The target is a bacterial single-stranded DNA-binding protein.

Target sequence: MQHNVFVGNLGKAPVLSGVGDRAVCRFTLIENEYAGRDGDGNAKQRTTSIDFVTFRAKAEAIAKSAMKGDQIIVTYRIENNNYTPQGSTETRYGFNFIAEEFKFGAPGPEKRAQWANRDNQQSSHDDQHSQFQE

Starting minibinder sequence: SKYLFLEDEGLFLIHDIDKKIMTVIDDNMNDKVYDFDEDKGAYYLEEYGLYIRYDKDKNKHTVLPAQ

In silico complex, binder last:
């Protein structure tokens, strides 16, 4: 039984390949955590990045809507990716991190700019009065 | 279906073991479907110059060059 959740920021635009039932989307989430202080007393961060893959309708959905810097909450499964590469007689052991569900958290700067531009085109007044819970 | 990522080639494979079909997903967004080649005992991924052999007892794929 696996229970895996990762919360991070999208490192770059998702990479979509294929269409429909064969759609595959790859994306990298980056998470930074406070990890104490270094020898000079400065705050030290531990950075963790995971390369996720997702398939079919979810692949198309995330590729369409996610932008660099967006916070994404991913529920995922870890599966073995073990095979013998060409030119080798030994098995390469690895993992696929398969995104099963995702949810958008805080929008990144690019998405916020896109939303601000769209709001200005619809109504020049709404940005001045709106309280955003993003 | 079984998913395999060929790290050096950057290819995702979807292996339907029961139907003996291998689907290759790449950045060109073309459907590339290969049937099992009974004479070679492998999938011949002609456009990529690769053979893919599958050992069902070990549940393991082997990638071989096609020349």
């Amino acid at each position: 039984m696996q229970h895996n959740v990762f919360v991070g920021n999208l490192g770059k635009a998702p990479v979509l390949s294929g269409v429909g039932d064969r759609a595959v989307c790859r994306f990298t989430l980056i998470e930074n955590e406070y990890a104490g202080r270094d020898g000079d007393g400065n705050a030290k961060q531990r950075t963790t990045s995971i390369d996720f893959v997702t398939f079919r309708a979810k692949a198309e959905a995330i590729a369409k809507s996610a932008m660099k810097g967006d916070q994404i909450i991913v529920t995922y499964r870890i599966e073995n990716n073990n095979y013998t590469p060409q030119g080798s007689t030994e098995t390469r052991y690895g993992f696929n991190f398969i995104a099963e569900e995702f949810k958008f958290g805080a929008p990144g700067p690019e998405k916020r700019a896109q939303w601000a531009n769209r709001d200005n085109q619809q109504s020049s007044h709404d940005d001045q009065h709106s309280q955003f819970q993003e | 279906s079984k998913y395999l990522f060929l790290e050096d080639e950057g290819l995702f494979l979807i292996h339907d073991i029961d139907k003996k079909i291998m689907t290759v997903i790449d950045d060109n967004m073309n459907d590339k479907v290969y049937d099992f080649d009974e004479d070679k005992g492998a999938y011949y991924l002609e456009e990529y110059g690769l053979y893919i052999r599958y050992d069902k007892d070990k549940n393991k794929h082997t990638v071989l060059p096609a020349q």

Every structure and every effect on binding described here comes from computation rather than experiment.

## Design 1

The binder is modified by D to S at position 26 and V to I at position 63, and its predicted affinity holds about steady. Binder position 26 only grazes the target with either residue. On strand 7, I63 does what valine did, resting against target Y83, P85 and Q86 and pairing its backbone with T84. The starting sequence remains the current lead.

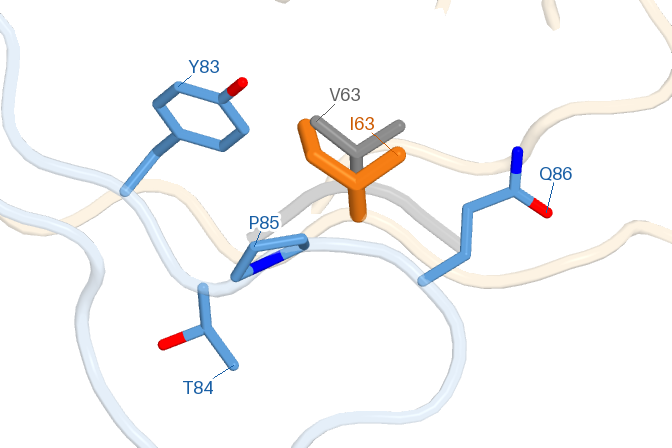
V to I at position 63 near target Y83, T84, P85 and Q86, with the old side chain gray, the new one orange and target residues blue. Dashes in these pictures mark polar contacts in a single prediction; the text goes by what most predictions agree on, which may be fewer bonds.

## Design 2

The variant with F to Q at position 5 is predicted to be a stronger binder than the current lead. This strand 1 residue keeps its backbone hydrogen bond to target N81, and its new amide adds one to R26, which a phenyl ring cannot make. Binder Y3 and L4 also gain contacts, apparently outweighing those lost at target S17 and R22. This design becomes the current lead.

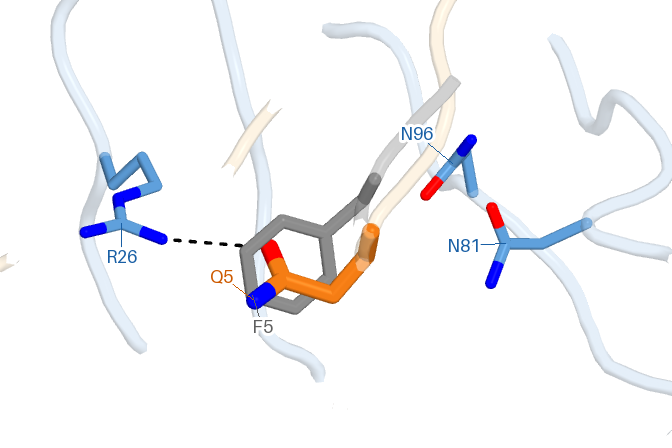
F to Q at position 5, with target R26, N81 and N96.

## Design 3

Computationally, the binder carrying L to S at position 50 binds less well than the current lead. Leucine on strand 6 lies against target Q86. Serine forms a hydrogen bond to it instead, while binder E9 loses its own bond to Q86, so the exchange seems to give up packing for no net polar gain.

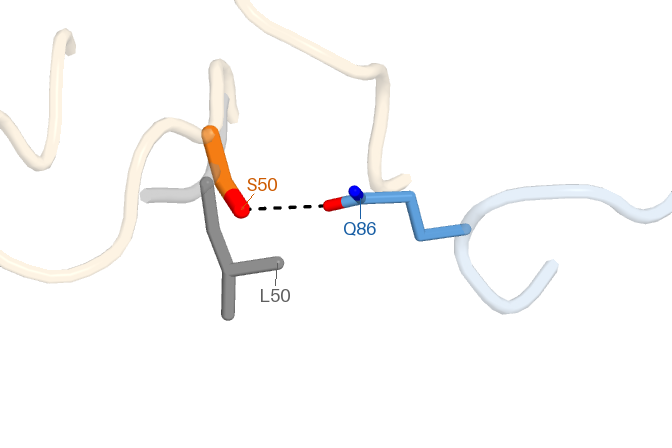
L to S at position 50, beside target Q86.

## Design 4

With F to Y at position 12 and V to N at position 63, the binder's predicted hold on the target is far weaker. The variant cannot be placed reliably, so its contacts are unknown. In the current lead, F12 covers target V24, V53 and F55, and V63 meets Y83, P85 and Q86. Both substitutions bring polar groups to largely nonpolar contacts, and either could be responsible.

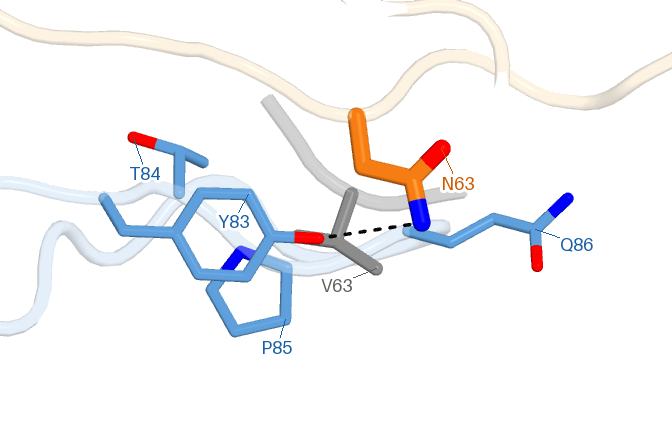
V to N at position 63, with target Y83, T84, P85 and Q86.

## Design 5

For the variant with L to E at position 4 and H to S at position 61, the computed strength of binding shrinks sharply. No trustworthy bound arrangement emerges. Binder L4 normally touches target N81 and Y83, while H61 pairs its backbone with target T84. A charge beside the Y83 ring may be costly, but the two effects cannot be separated.

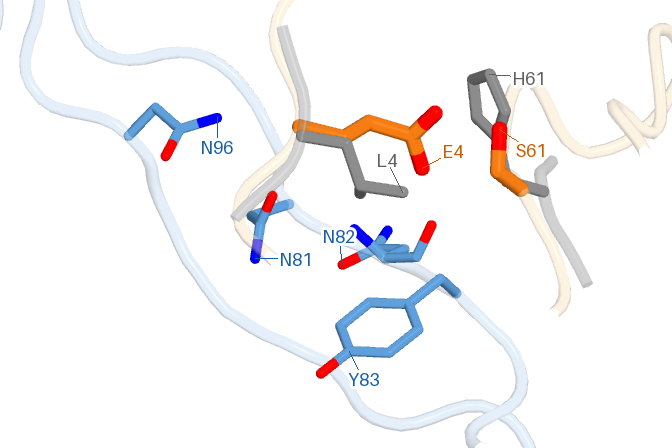
L to E at position 4 and H to S at position 61, overlaid on the earlier design's pose, with target N81, N82, Y83 and N96.

## Design 6

The binder is altered by D to E at position 8, and its predicted affinity falls. Either acid at this loop position forms a salt bridge with target R92. Binder Y3 loses contact with target I98, but the contacts do not clearly explain why the longer side chain fares worse.

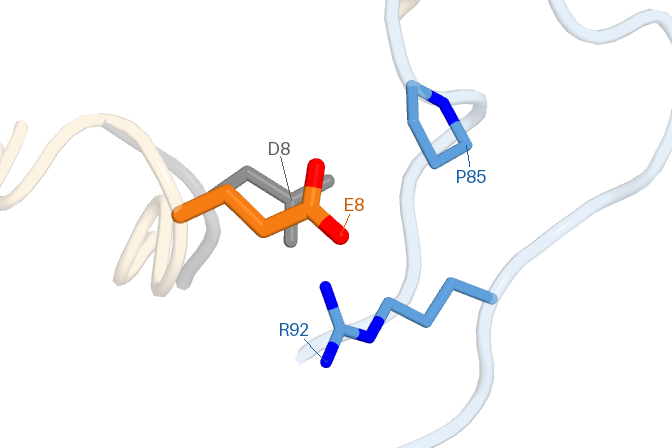
D to E at position 8, with target P85 and R92.

## Design 7

The variant with E to H at position 9 and D to T at position 27 is predicted to be a much weaker binder than the current lead. Histidine still touches target Q86 but loses glutamate's hydrogen bond, and nearby binder E7 gives up its salt bridge to target R92. Position 27 has no lasting contact either way, which points to position 9 without proving it.

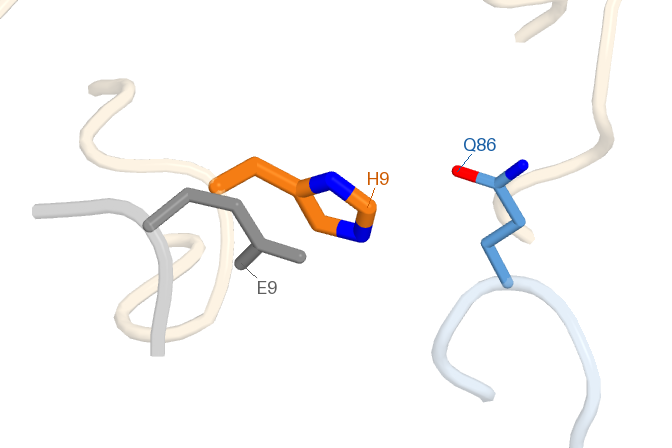
E to H at position 9, beside target Q86.

## Design 8

Computationally, the binder carrying L to V at position 4 binds less favorably than the current lead. Valine keeps the contact with target Y83 but no longer reaches N81, and binder E7 loses its salt bridge to target R92. Although contacts appear elsewhere, leucine's extra reach may help seat strand 1 and the following loop.

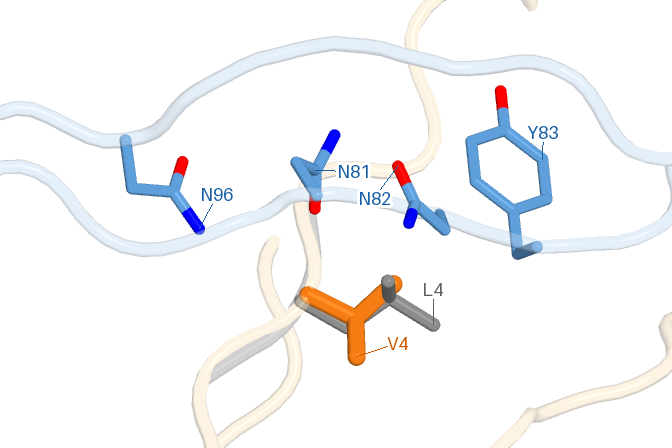
L to V at position 4, with target N81, N82, Y83 and N96.

## Design 9

With M to N at position 29 and K to E at position 32, the binder's modelled hold is essentially unchanged. On strand 4, N29 keeps methionine's contact with target V15 and adds hydrogen bonds to S17 and the L16 backbone. Binder position 32 loses a glancing contact with target R22. The new bonds bring no evident net benefit, and the current lead stands.

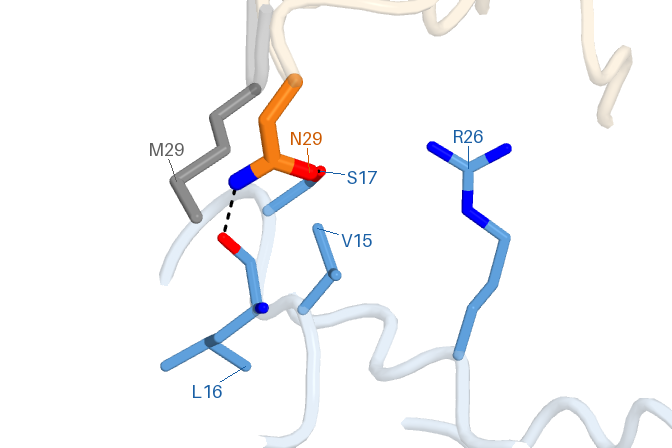
M to N at position 29, with target V15, L16, S17 and R26.

## Design 10

For the variant with H to F at position 61, the predicted strength of binding shrinks. Backbone pairing with target T84 survives, but binder T62 and V63 lose their packing against T84 and Q86, respectively, and binder F12 parts from target F55. The phenyl ring may act indirectly, shifting how strand 7 sits.

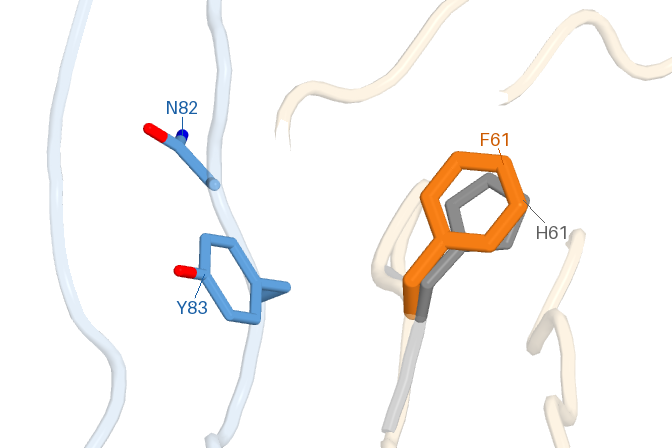
H to F at position 61, with target N82 and Y83.

## Design 11

The binder is modified by M to N at position 29 and D to Q at position 31, and its predicted affinity rises. Binder D31 had a salt bridge to target R22; glutamine instead hydrogen bonds to S17 and the backbones of S17 and R22. Binder N29 bonds to target L16 and S17. Amides both donate and accept hydrogen bonds, which probably suits this accessible backbone. Design 9 suggests that Q31 matters, though it is never tested alone. Both substitutions enter the current lead.

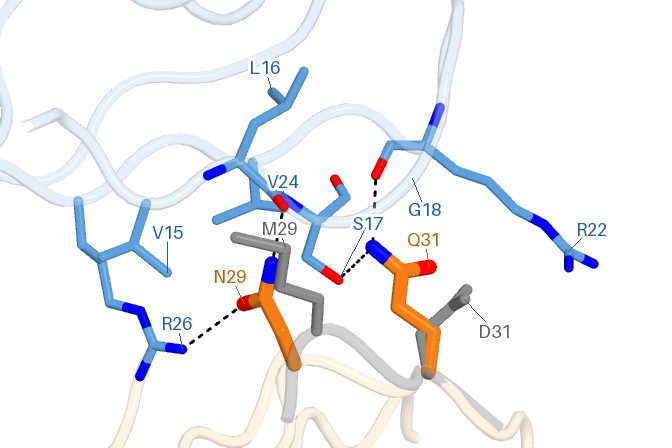
M to N at position 29 and D to Q at position 31, with target residues including V15, L16, S17 and R22.

## Design 12

The variant with V to K at position 33 and V to T at position 63 is expected to be a far weaker binder than the current lead. Binder V33 only brushes target R22, whereas lysine brings a like charge close to it. Binder T63 adds hydrogen bonds to the target backbone at T84 and Q86 but loses valine's packing against Y83, P85 and Q86. Repulsion and lost packing may both contribute.

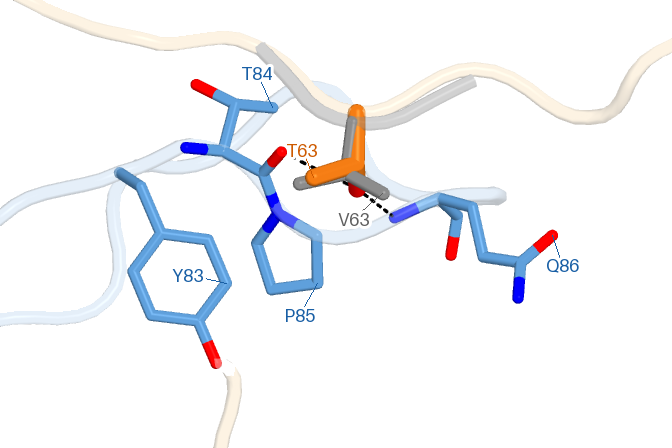
V to T at position 63, with target Y83, T84, P85 and Q86.

## Design 13

Computationally, the binder carrying L to Y at position 4 and H to Y at position 61 binds far less well than the current lead. Binder Y4 leaves target Y83 for N81 and N82, while Y61 adds backbone pairing with N82. Binder E9 switches from target Q86 to Y83. The larger rings seem to rearrange this region unfavorably, despite the added bonds.

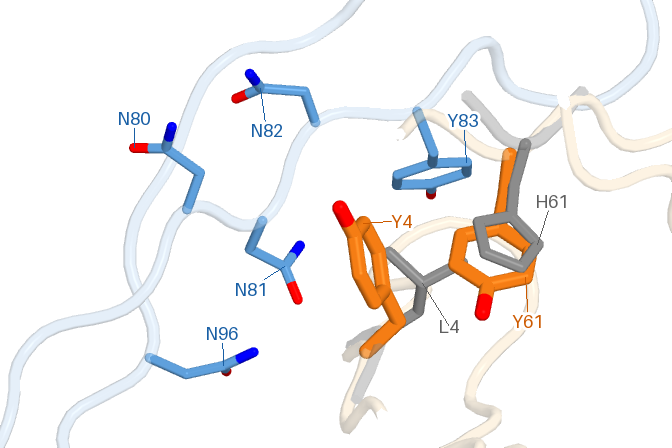
L to Y at position 4 and H to Y at position 61, with target N80, N81, N82, Y83 and N96.

## Design 14

With Y to V at position 3 and K to I at position 60, the binder's predicted hold is stronger. V3 gives up target E79 and I98 but keeps F55 and nestles against N96, retaining its backbone bond there. I60 trades a hydrogen bond to target T84 for packing against N82, Y83 and T91. Binder K2, Q5 and F12 also gain contacts. Both new residues are beta-branched and suit strands, so either may help. The pair is carried into the current lead.

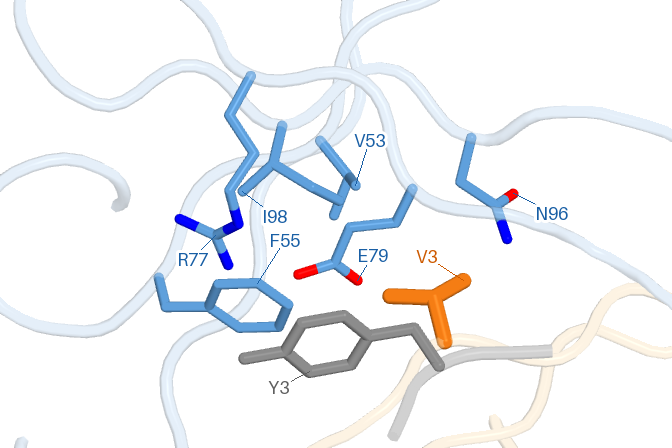
Y to V at position 3, with target residues including F55, E79, N96 and I98.

## Design 15

For the variant with I to M at position 60, the computed strength of binding stays about level. Methionine reaches the same target residues, N82, Y83 and T91, although binder H61 loses its backbone pairing with N82. The site appears to accept sizeable nonpolar side chains of different shapes. The current lead keeps isoleucine.

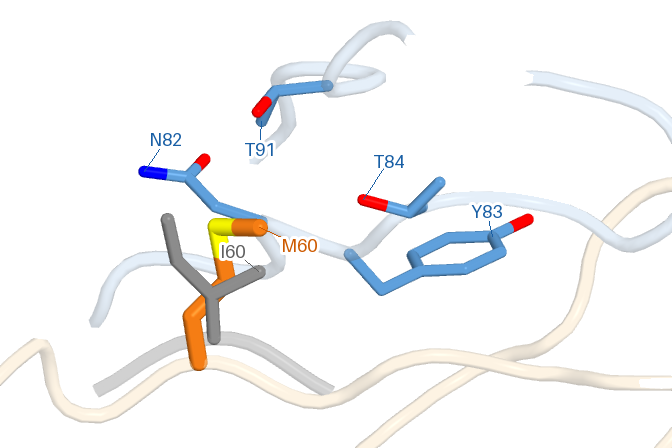
I to M at position 60, with target N82, Y83, T84 and T91.

## Design 16

The binder is altered by L to N at position 4 and I to A at position 60, and its predicted affinity falls. N4 exchanges contact with target Y83 for hydrogen bonds to N81 and N82, while the small A60 reaches only N82. Binder E7 and E9 lose their bonds to target R92 and Q86. Both substitutions remove nonpolar cover from Y83, a plausible cause, and neither is kept.

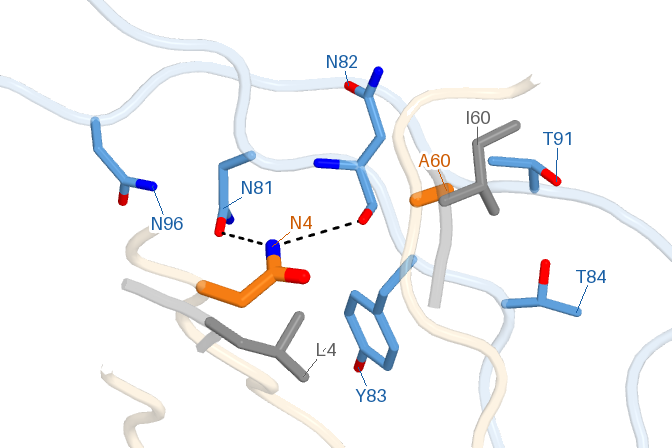
L to N at position 4 and I to A at position 60, with target residues including N81, N82, Y83 and T91.

## What the target asks of a binder

Design 14 is the best overall and is predicted to bind far better than the starting sequence. It carries V3, Q5, N29, Q31 and I60.

Final sequence: SKVLQLEDEGLFLIHDIDKKIMTVIDDNNNQKVYDFDEDKGAYYLEEYGLYIRYDKDKNIHTVLPAQ

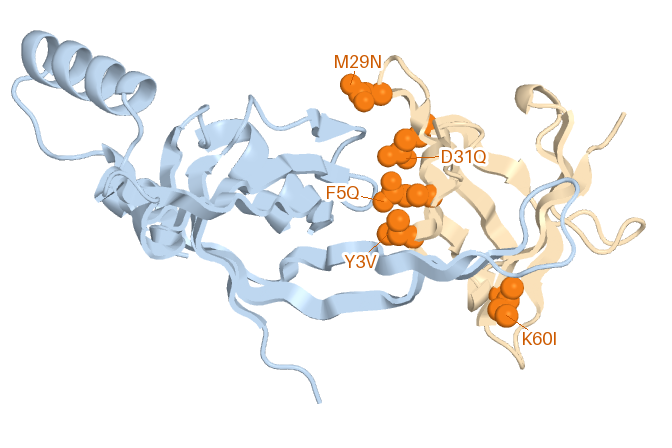
The final complex, with the target pale blue, the binder pale orange and side chains that differ from the start as orange spheres.

The predictions favor a binder whose strands 1 and 7 form backbone hydrogen bonds along target N81 to Q86, with nonpolar side chains around Y83. On the binder, that means leucine at position 4, alongside L6, isoleucine or methionine at 60, and valine or isoleucine at 63. Binder V3, F12, I14 and I25 cover a second nonpolar patch, formed by target V24, V53 and F55.

Around these patches, the favored binder residues are polar: glutamine at 5 near target R26 and N96, and amides at 29 and 31 toward target S17 and R22. The acidic loop is best left intact, with E7 and D8 facing target R92 and E9 bonding to Q86. L50 and H61 also fare better than their tested replacements.

The predictions advise against shortening L4. Paired substitutions also cast doubt on polar or aromatic residues at 4, polar residues at 63, alanine at 60, tyrosine at 12 and a positive charge beside target R22. Designs that gain a hydrogen bond while giving up packing against target Y83 are consistently predicted to bind more weakly.